# Substitutions in a minibinder against a TonB-dependent receptor

An isoleucine, set between a glycine and a proline in a loop, lies at the centre of this site on a TonB-dependent receptor from *Mucilaginibacter paludis*. The binder is a 77-residue, three-helix design. All structures and binding effects are computed rather than measured.

Target sequence: MYRNSNGSCTYSIVRSTSNADPVVTGKIYEYGTTVALKTTGAIRVDGKVMGKTDAEGKFSFALQPGTYRFEAVGIPYQTFETQKIKVESSDSIKLNIYVKLYKNPLQ

Starting binder: SEKEIIKFFESLLKELKEIAKENPEKVEKSEKEIKKEAKKEIRKYFKKVKVKKSEKEKKKEIDEMARNLYDLVLASQ

Folding the sequences together gives this model.
């Protein structure tokens, strides 16, 4: 588990022998629970939106091999950025992100 | 309250999506316009709920929220 002041994440990688582009799948939750974020969210990589969450908080997208930090965005949730994750050809990455609700602007 | 904050931002996101639909071929050109409208509404909301933060902190948060709102609009296209 990786954690910081804005949230946490876990990931696992299963690699196949196919020569396919790697795929990232997973879910965005409210921090400290197994409940999906209450609003639509998205995953951003290098400033670009790669996919949005569905009604269950799930996302899925392909990308090129490389080393990335993934950002989970959602309003009014804090933006969470993962650690660097090395992504290789034919990887299937399961990434679960737990984001904290923005509470401090109103206190 | 948490419910009030969520309702405000969901309504704002809906409004920004409608602005983007009016000019679908100009979504990237309208990025500045969408962010400007988002910041305007968030500033009004921060005043309404009397947010107690420095102007520097408010600006930073408003800019980040507007960027995230625009990215969510883009994702809905």
């Amino acid at each position: 588990m990786y954690r910081n002041s804005n949230g946490s994440c876990t990931y696992s990688i299963v690699r196949s022998t196919s020569n396919a582009d790697p795929v990232v799948t997973g879910k965005i939750y409210e921090y400290g629970t197994t409940v999906a974020l209450k609003t639509t969210g998205a995953i951003r990589v290098d400033g670009k939106v790669m996919g949005k969450t569905d009604a269950e908080g799930k996302f899925s997208f392909a990308l090129q091999p490389g080393t990335y930090r993934f950002e989970a965005v959602g309003i009014p949730y804090q933006t969470f950025e993962t650690q660097k994750i090395k992504v290789e050809s034919s990887d299937s990455i399961k990434l679960n992100i737990y984001v904290k609700l923005y509470k401090n602007p109103l206190q | 309250s948490e419910k009030e904050i969520i309702k405000f931002f969901e309504s704002l996101l809906k409004e920004l999506k409608e602005i983007a639909k009016e000019n679908p071929e100009k979504v990237e050109k309208s990025e500045k316009e969408i962010k400007k409208e988002a910041k305007k509404e968030i500033r009004k909301y921060f005043k309404k709920v009397k947010v107690k933060k420095s102007e520097k902190e408010k600006k930073k948060e408003i800019d980040e929220m507007a960027r995230n709102l625009y990215d969510l609009v883009l994702a809905s296209q």

Each variant derives from the parent, the best design so far. Residues belong to the binder unless labelled as the target's.

## Variant 1

Glu2Arg, Phe9Trp, Asp71Leu and Leu72Phe alter contacts with target Leu101, Pro76, Arg44 and Ile75, respectively. Predicted affinity decreases sharply, and no reliable complex emerges. Losing the Asp71 salt bridge or crowding the interface with larger rings could be responsible.

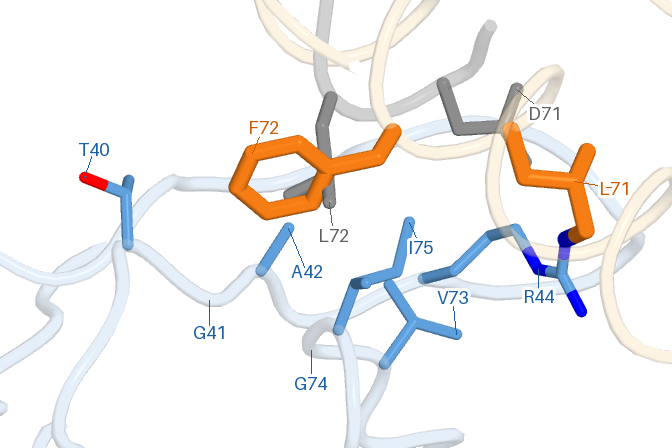
Leu72Phe and Asp71Leu near target Arg44 and Ile75, with old side chains gray, new ones orange and target residues blue. In every panel, a dashed line is a polar contact in that particular model; only those that persist from model to model count as bonds in the text.

## Variant 2

Glu2Leu, Phe46Ile, Asp71Gly and Leu72Ile come together. Glu2 touches target Leu101, Asp71 pairs with target Arg44, and Leu72 covers target Gly41 and Gly74; Phe46 lacks a steady contact. The variant ranks far lower. Its placement is uncertain, but glycine cannot keep the salt bridge and may loosen helix 3.

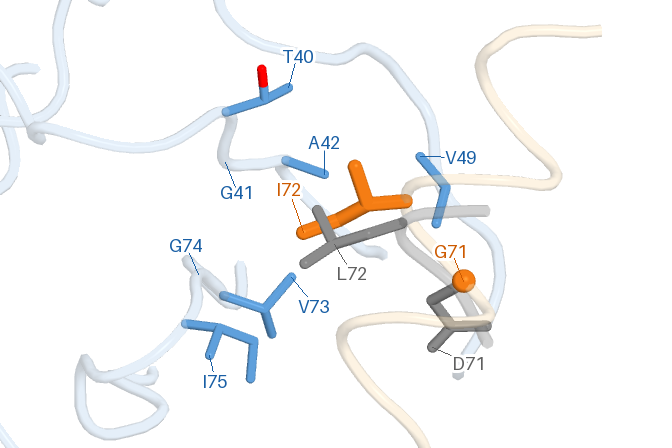
Leu72Ile and Asp71Gly near target Gly41, Val49 and Ile75.

## Variant 3

Lys53Asn changes a loop residue grazing target Asn104 and Pro105, while Glu64Thr replaces a hydrogen-bond partner of target Thr79. Predicted binding is essentially unchanged, and the parent stays. Both new residues make only glancing contact, suggesting that this bond is dispensable here.

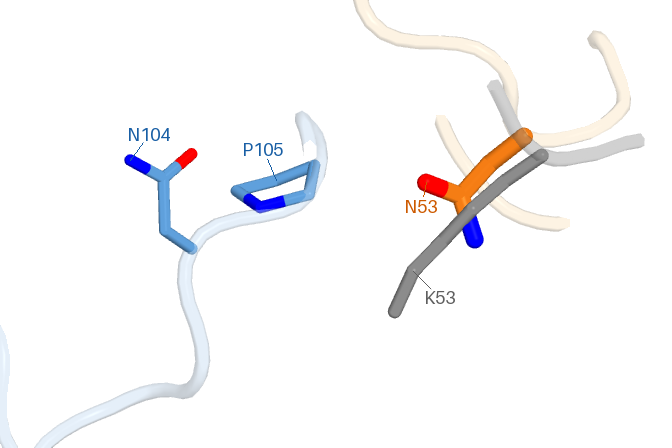
Lys53Asn beside target Asn104 and Pro105.

## Variant 4

Glu10Arg replaces a residue against target Thr39; Lys52Tyr and Lys53Arg replace lysines brushing the target's C-terminal tail. The variant ranks about level and is not kept. Arg10 hydrogen-bonds to the target Lys38 backbone, while Arg53 and, faintly, Tyr52 meet target Pro105, without evident net benefit.

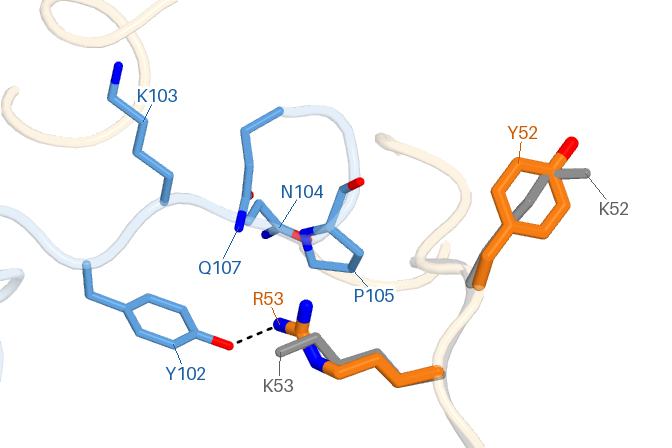
Lys53Arg and Lys52Tyr near target Pro105 and Gln107.

## Variant 5

Glu10Ala shortens the neighbour of target Thr39, while Tyr45Trp and Lys47Glu alter helix 2 residues without stable contacts. Predicted affinity barely moves, so the parent remains. None of the new residues steadily engages the target, implying that Glu10 contributes little.

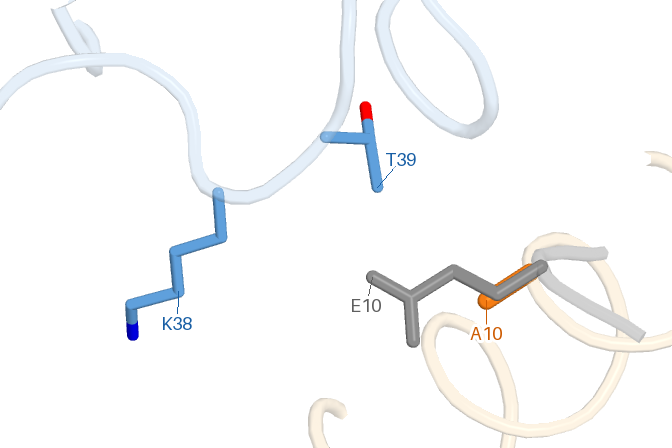
Glu10Ala beside target Lys38 and Thr39.

## Variant 6

Lys52Leu, Glu64Tyr and Leu69Gly replace residues that respectively graze target Gln107, bond to target Thr79 and rest on target Ile75. Predicted binding is greatly reduced, with no dependable bound arrangement. A glycine within helix 3 is one plausible cause.

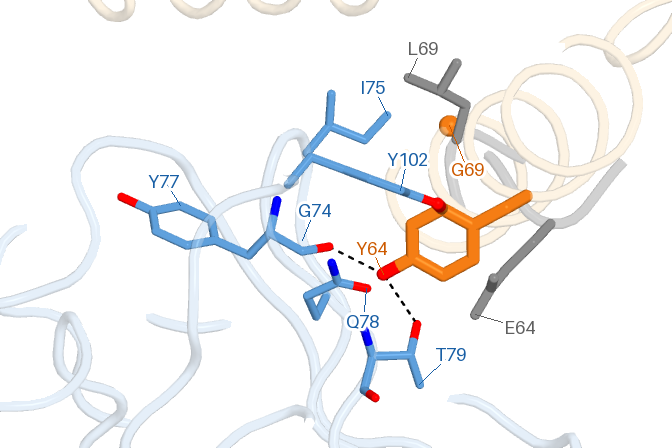
Glu64Tyr and Leu69Gly near target Ile75, Thr79 and Tyr102.

## Variant 7

Glu64Asp and Met65Glu change the partners of target Thr79 and Tyr102; Ala75Leu enlarges a residue skimming target Val49 and Lys52. The set is predicted to weaken binding severely. Leu75 packs more closely, but Asp64 and Glu65 lose the old contacts. Placing charge near target Ile75 may also be costly.

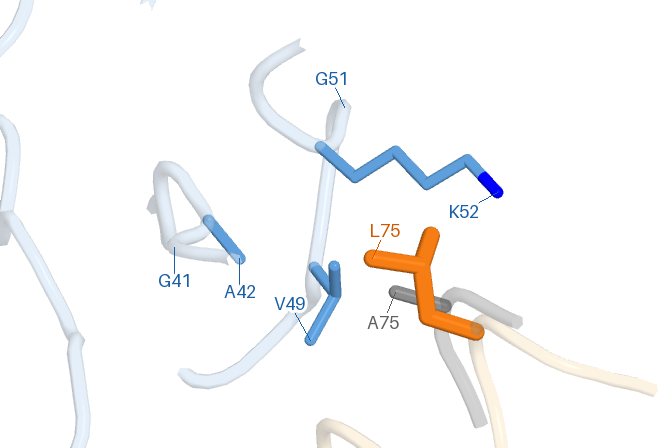
Ala75Leu beside target Val49 and Lys52.

## Variant 8

Phe9Val removes the ring lying on target Ile75 and Pro76, and Asp71Gly removes the carboxylate facing target Arg44. Predicted affinity decreases steeply. The binder cannot be confidently placed, perhaps because hydrophobic and ionic anchors are weakened together.

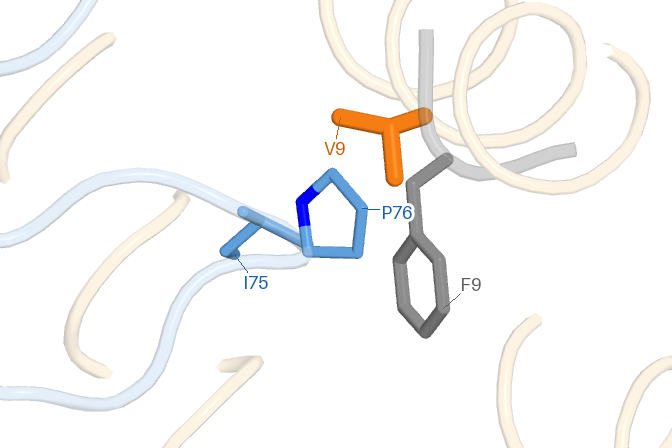
Phe9Val beside target Ile75 and Pro76.

## Variant 9

Glu2Leu alters the contact with target Leu101, and Leu72Tyr the contact with target Gly41, Gly74 and Ile75. The design ranks much lower. Leu2 adds target Pro76, while Tyr72 bonds to the backbone of target Thr40 and Val73. Those bonds may not repay the loss of leucine's fit over the glycines.

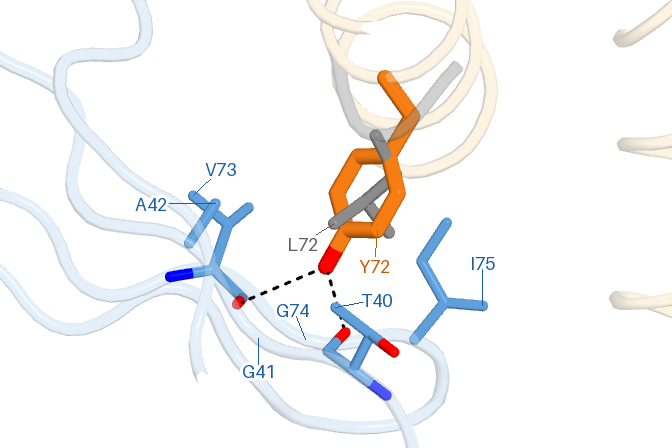
Leu72Tyr among target Thr40, Gly41 and Val73.

## Variant 10

Ile5Gln and Glu10Ala replace helix 1 residues resting on target Pro76 and Thr39. Predicted affinity increases, and this becomes the parent. Gln5 keeps the proline contact and hydrogen-bonds to the target Tyr102 backbone. Lys53 gains a bond to the target Lys103 backbone, and Glu64 to target Tyr102. Since Glu10Ala also appears in neutral variant 5, glutamine is the likelier contributor, though it is not tested alone.

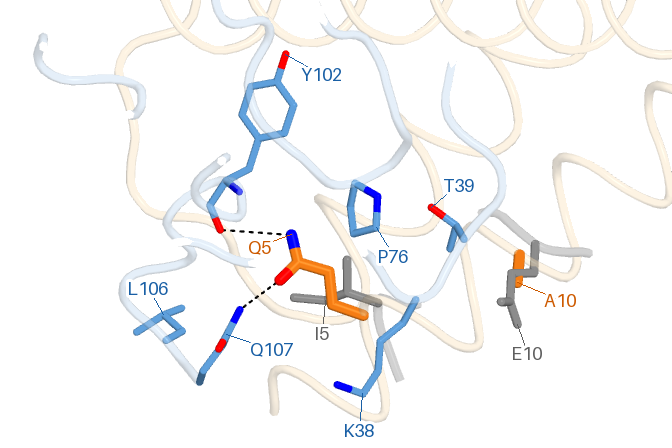
Ile5Gln and Glu10Ala near target Thr39, Pro76 and Tyr102.

## Variant 11

Ile6Lys, Phe46Tyr and Asn68Pro are combined. Ile6 touches target Lys38, Pro76 and Leu101, Phe46 has no steady partner, and Asn68 hydrogen-bonds to target Arg44 and Thr79. Predicted binding is strongly reduced. Lys6 forms a salt bridge with target Glu30, but Pro68 loses asparagine's bonds and probably distorts helix 3.

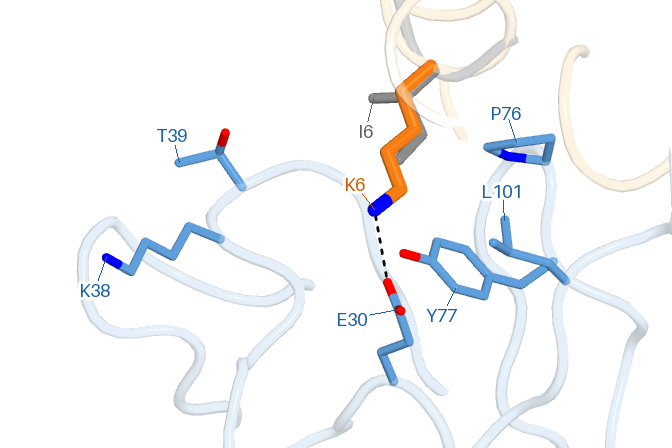
Ile6Lys near target Glu30, Pro76 and Leu101.

## Variant 12

Phe9Val, Lys52Met, Lys53Tyr and Arg67Val change neighbours of target Ile75, Leu106, Lys103 and Arg44, respectively. The variant ranks far below the parent. Val9 still reaches target Ile75 and Pro76, but the hydrogen bonds from positions 5 and 53 to the target backbone disappear. These losses and valine's smaller surface may outweigh any relief of arginine repulsion.

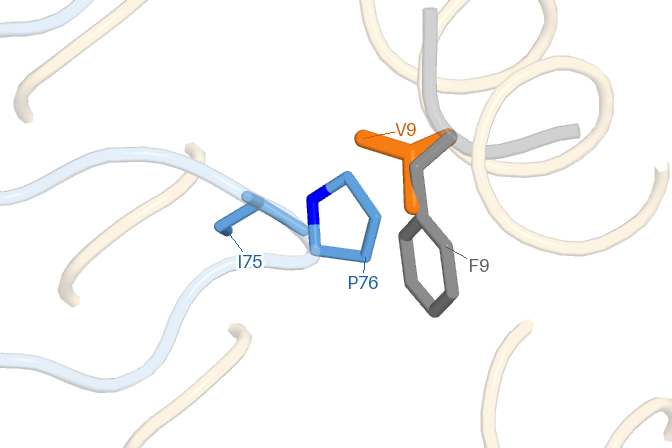
Phe9Val against target Ile75 and Pro76.

## Variant 13

Phe9Tyr and Leu69Phe enlarge residues on target Ile75, Glu61Lys reverses a charge beside target Tyr102, and Asn68Ala truncates the partner of target Arg44 and Thr79. A large decrease in predicted affinity follows. Ala68 cannot make those hydrogen bonds, and Gln5 loses its contacts, possibly displaced as Tyr9 extends to target Tyr102.

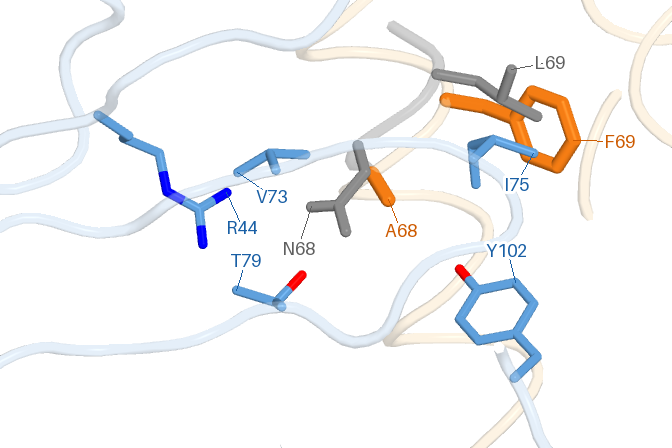
Asn68Ala and Leu69Phe near target Arg44, Ile75 and Thr79.

## Variant 14

Ala10Pro changes a residue grazing target Thr39, Glu61Gln one on target Tyr102, and Leu72Tyr one on target Gly41 and Ile75. Together they are predicted to weaken binding greatly. Gln61 keeps its contact, but Tyr72 shifts to target Thr40, Ala42 and Lys52. Tyrosine again seems too large, and proline may disrupt helix 1.

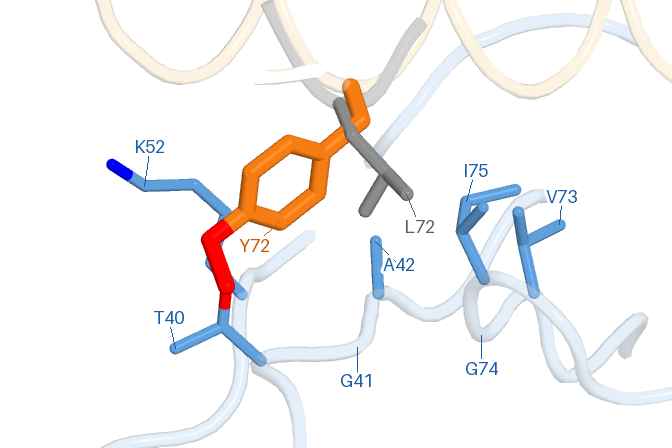
Leu72Tyr near target Thr40, Ala42 and Lys52.

## Variant 15

Lys32Pro alters a residue off the interface, Tyr45Trp one brushing target Asn104, and Leu69Ala one against target Ile75. The variant ranks higher, and all three are carried forward. Ala69 retains its contact, Leu72 gains target Ala42, and Met65 shifts from target Ile75 to target Pro76. Neither Pro32 nor Trp45 makes steady contact. Alanine may let helix 3 settle more closely, but its effect is not isolated.

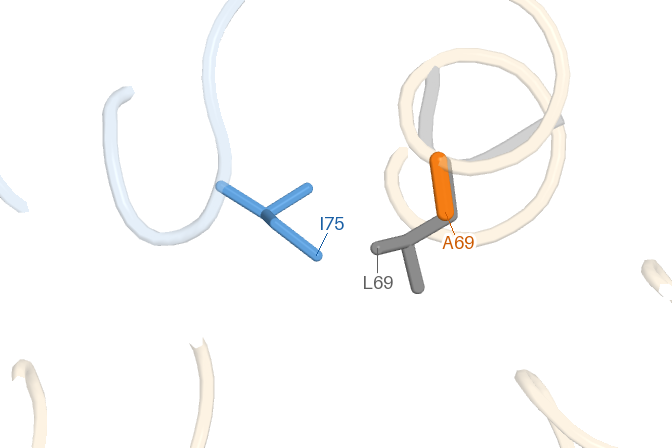
Leu69Ala beside target Ile75.

## Variant 16

Gln5Leu replaces the amide bonded to the target Tyr102 backbone, and Ala69Tyr enlarges the residue facing target Ile75. Predicted affinity decreases markedly. Leu5 still touches target Pro76 but loses the bond, while Tyr69 stays on target Ile75 and may crowd it.

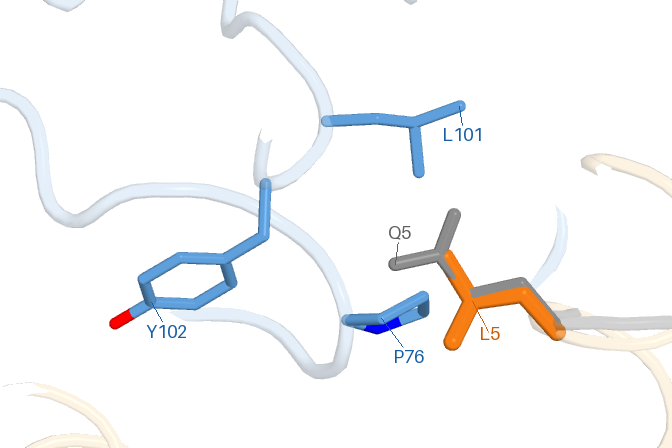
Gln5Leu near target Pro76 and Tyr102.

## Variant 17

Ile6Lys, Ala20Gly, Lys52Tyr and Met65Gln are introduced. Ile6 contacts target Lys38, Thr39, Pro76 and Tyr77; Ala20 has no steady partner; Lys52 grazes target Pro105; and Met65 lies on target Pro76 and Tyr102. Predicted binding is improved, making this the parent.

Lys6 forms a salt bridge with target Glu30, and Gln65 stays on target Tyr102. Tyr52 makes a backbone-to-backbone hydrogen bond with target Pro105 and lies along target Leu106 and Gln107, while Gln5 and Trp45 gain bonds to target Asn104. Charge pairing and a better-held tail plausibly help, although Ile6Lys and Lys52Tyr each appear earlier in combinations that bring no gain.

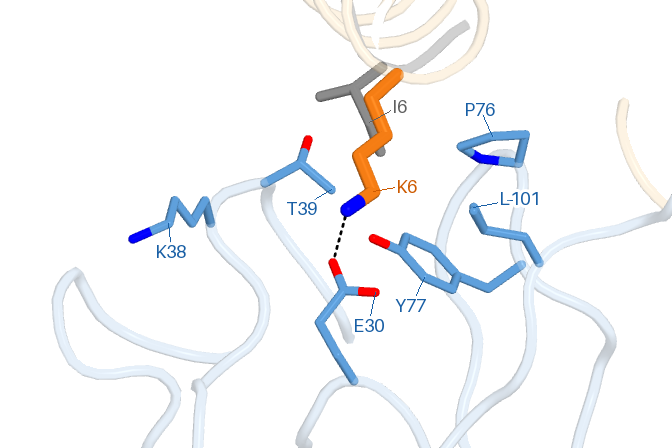
Ile6Lys near target Glu30, Lys38 and Leu101.

## Variant 18

Gln5Trp and Val51Glu replace partners of target Asn104, Glu64His a partner of target Thr79 and Tyr102, and Asp71Ile the charge paired with target Arg44. The result ranks far lower. His64 keeps the bond to target Thr79, but Ile71 cannot form the salt bridge, Glu51 disengages, and positions 5, 45 and 52 lose their hydrogen bonds to the tail. Packing by Trp5 and Ile71 apparently cannot compensate.

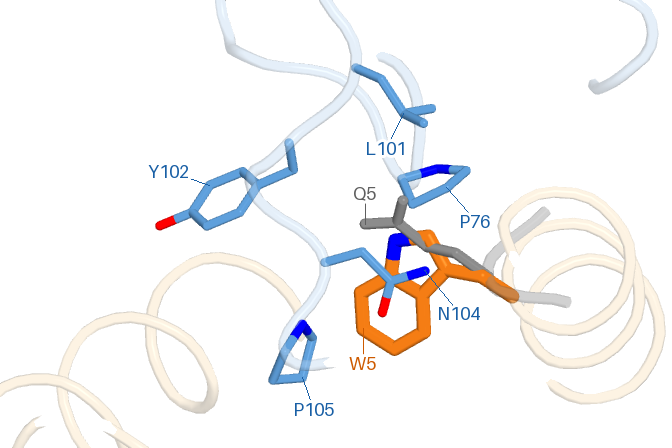
Gln5Trp near target Pro76, Tyr102 and Asn104.

## Final design and target preferences

Variant 17 is the best overall, with predicted binding far above the start. It carries Ile5Gln, Ile6Lys, Glu10Ala, Ala20Gly, Lys32Pro, Tyr45Trp, Lys52Tyr, Met65Gln and Leu69Ala.

Final binder: SEKEQKKFFASLLKELKEIGKENPEKVEKSEPEIKKEAKKEIRKWFKKVKVYKSEKEKKKEIDEQARNAYDLVLASQ

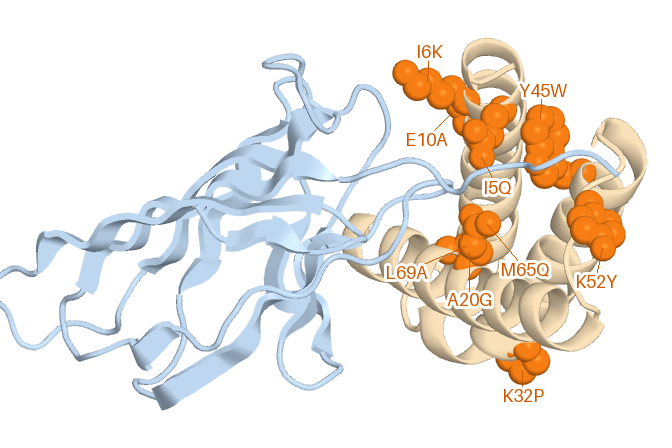
The final complex, with the target pale blue, the binder pale orange and side chains that differ from the start as orange spheres.

The predictions favor a closely fitted hydrophobic patch around target Ile75 and Pro76: phenylalanine at binder position 9, a small residue at 69 and leucine at 72. Beside it, they favor Asn68 and Asp71 as polar partners for target Arg44, and lysine at 6 opposite target Glu30. The target's tail is best held by glutamine at 5, aromatics at 45 and 52, and the backbone-binding Lys53. Position 10 tolerates alanine or arginine.

Because substitutions always come in groups, individual preferences remain inferences. With that caveat, the predictions favor avoiding glycine or proline in the interface stretches of helices 1 and 3, aromatic bulk at 69 or 72, and nonpolar replacements for Gln5, Asn68 or Asp71.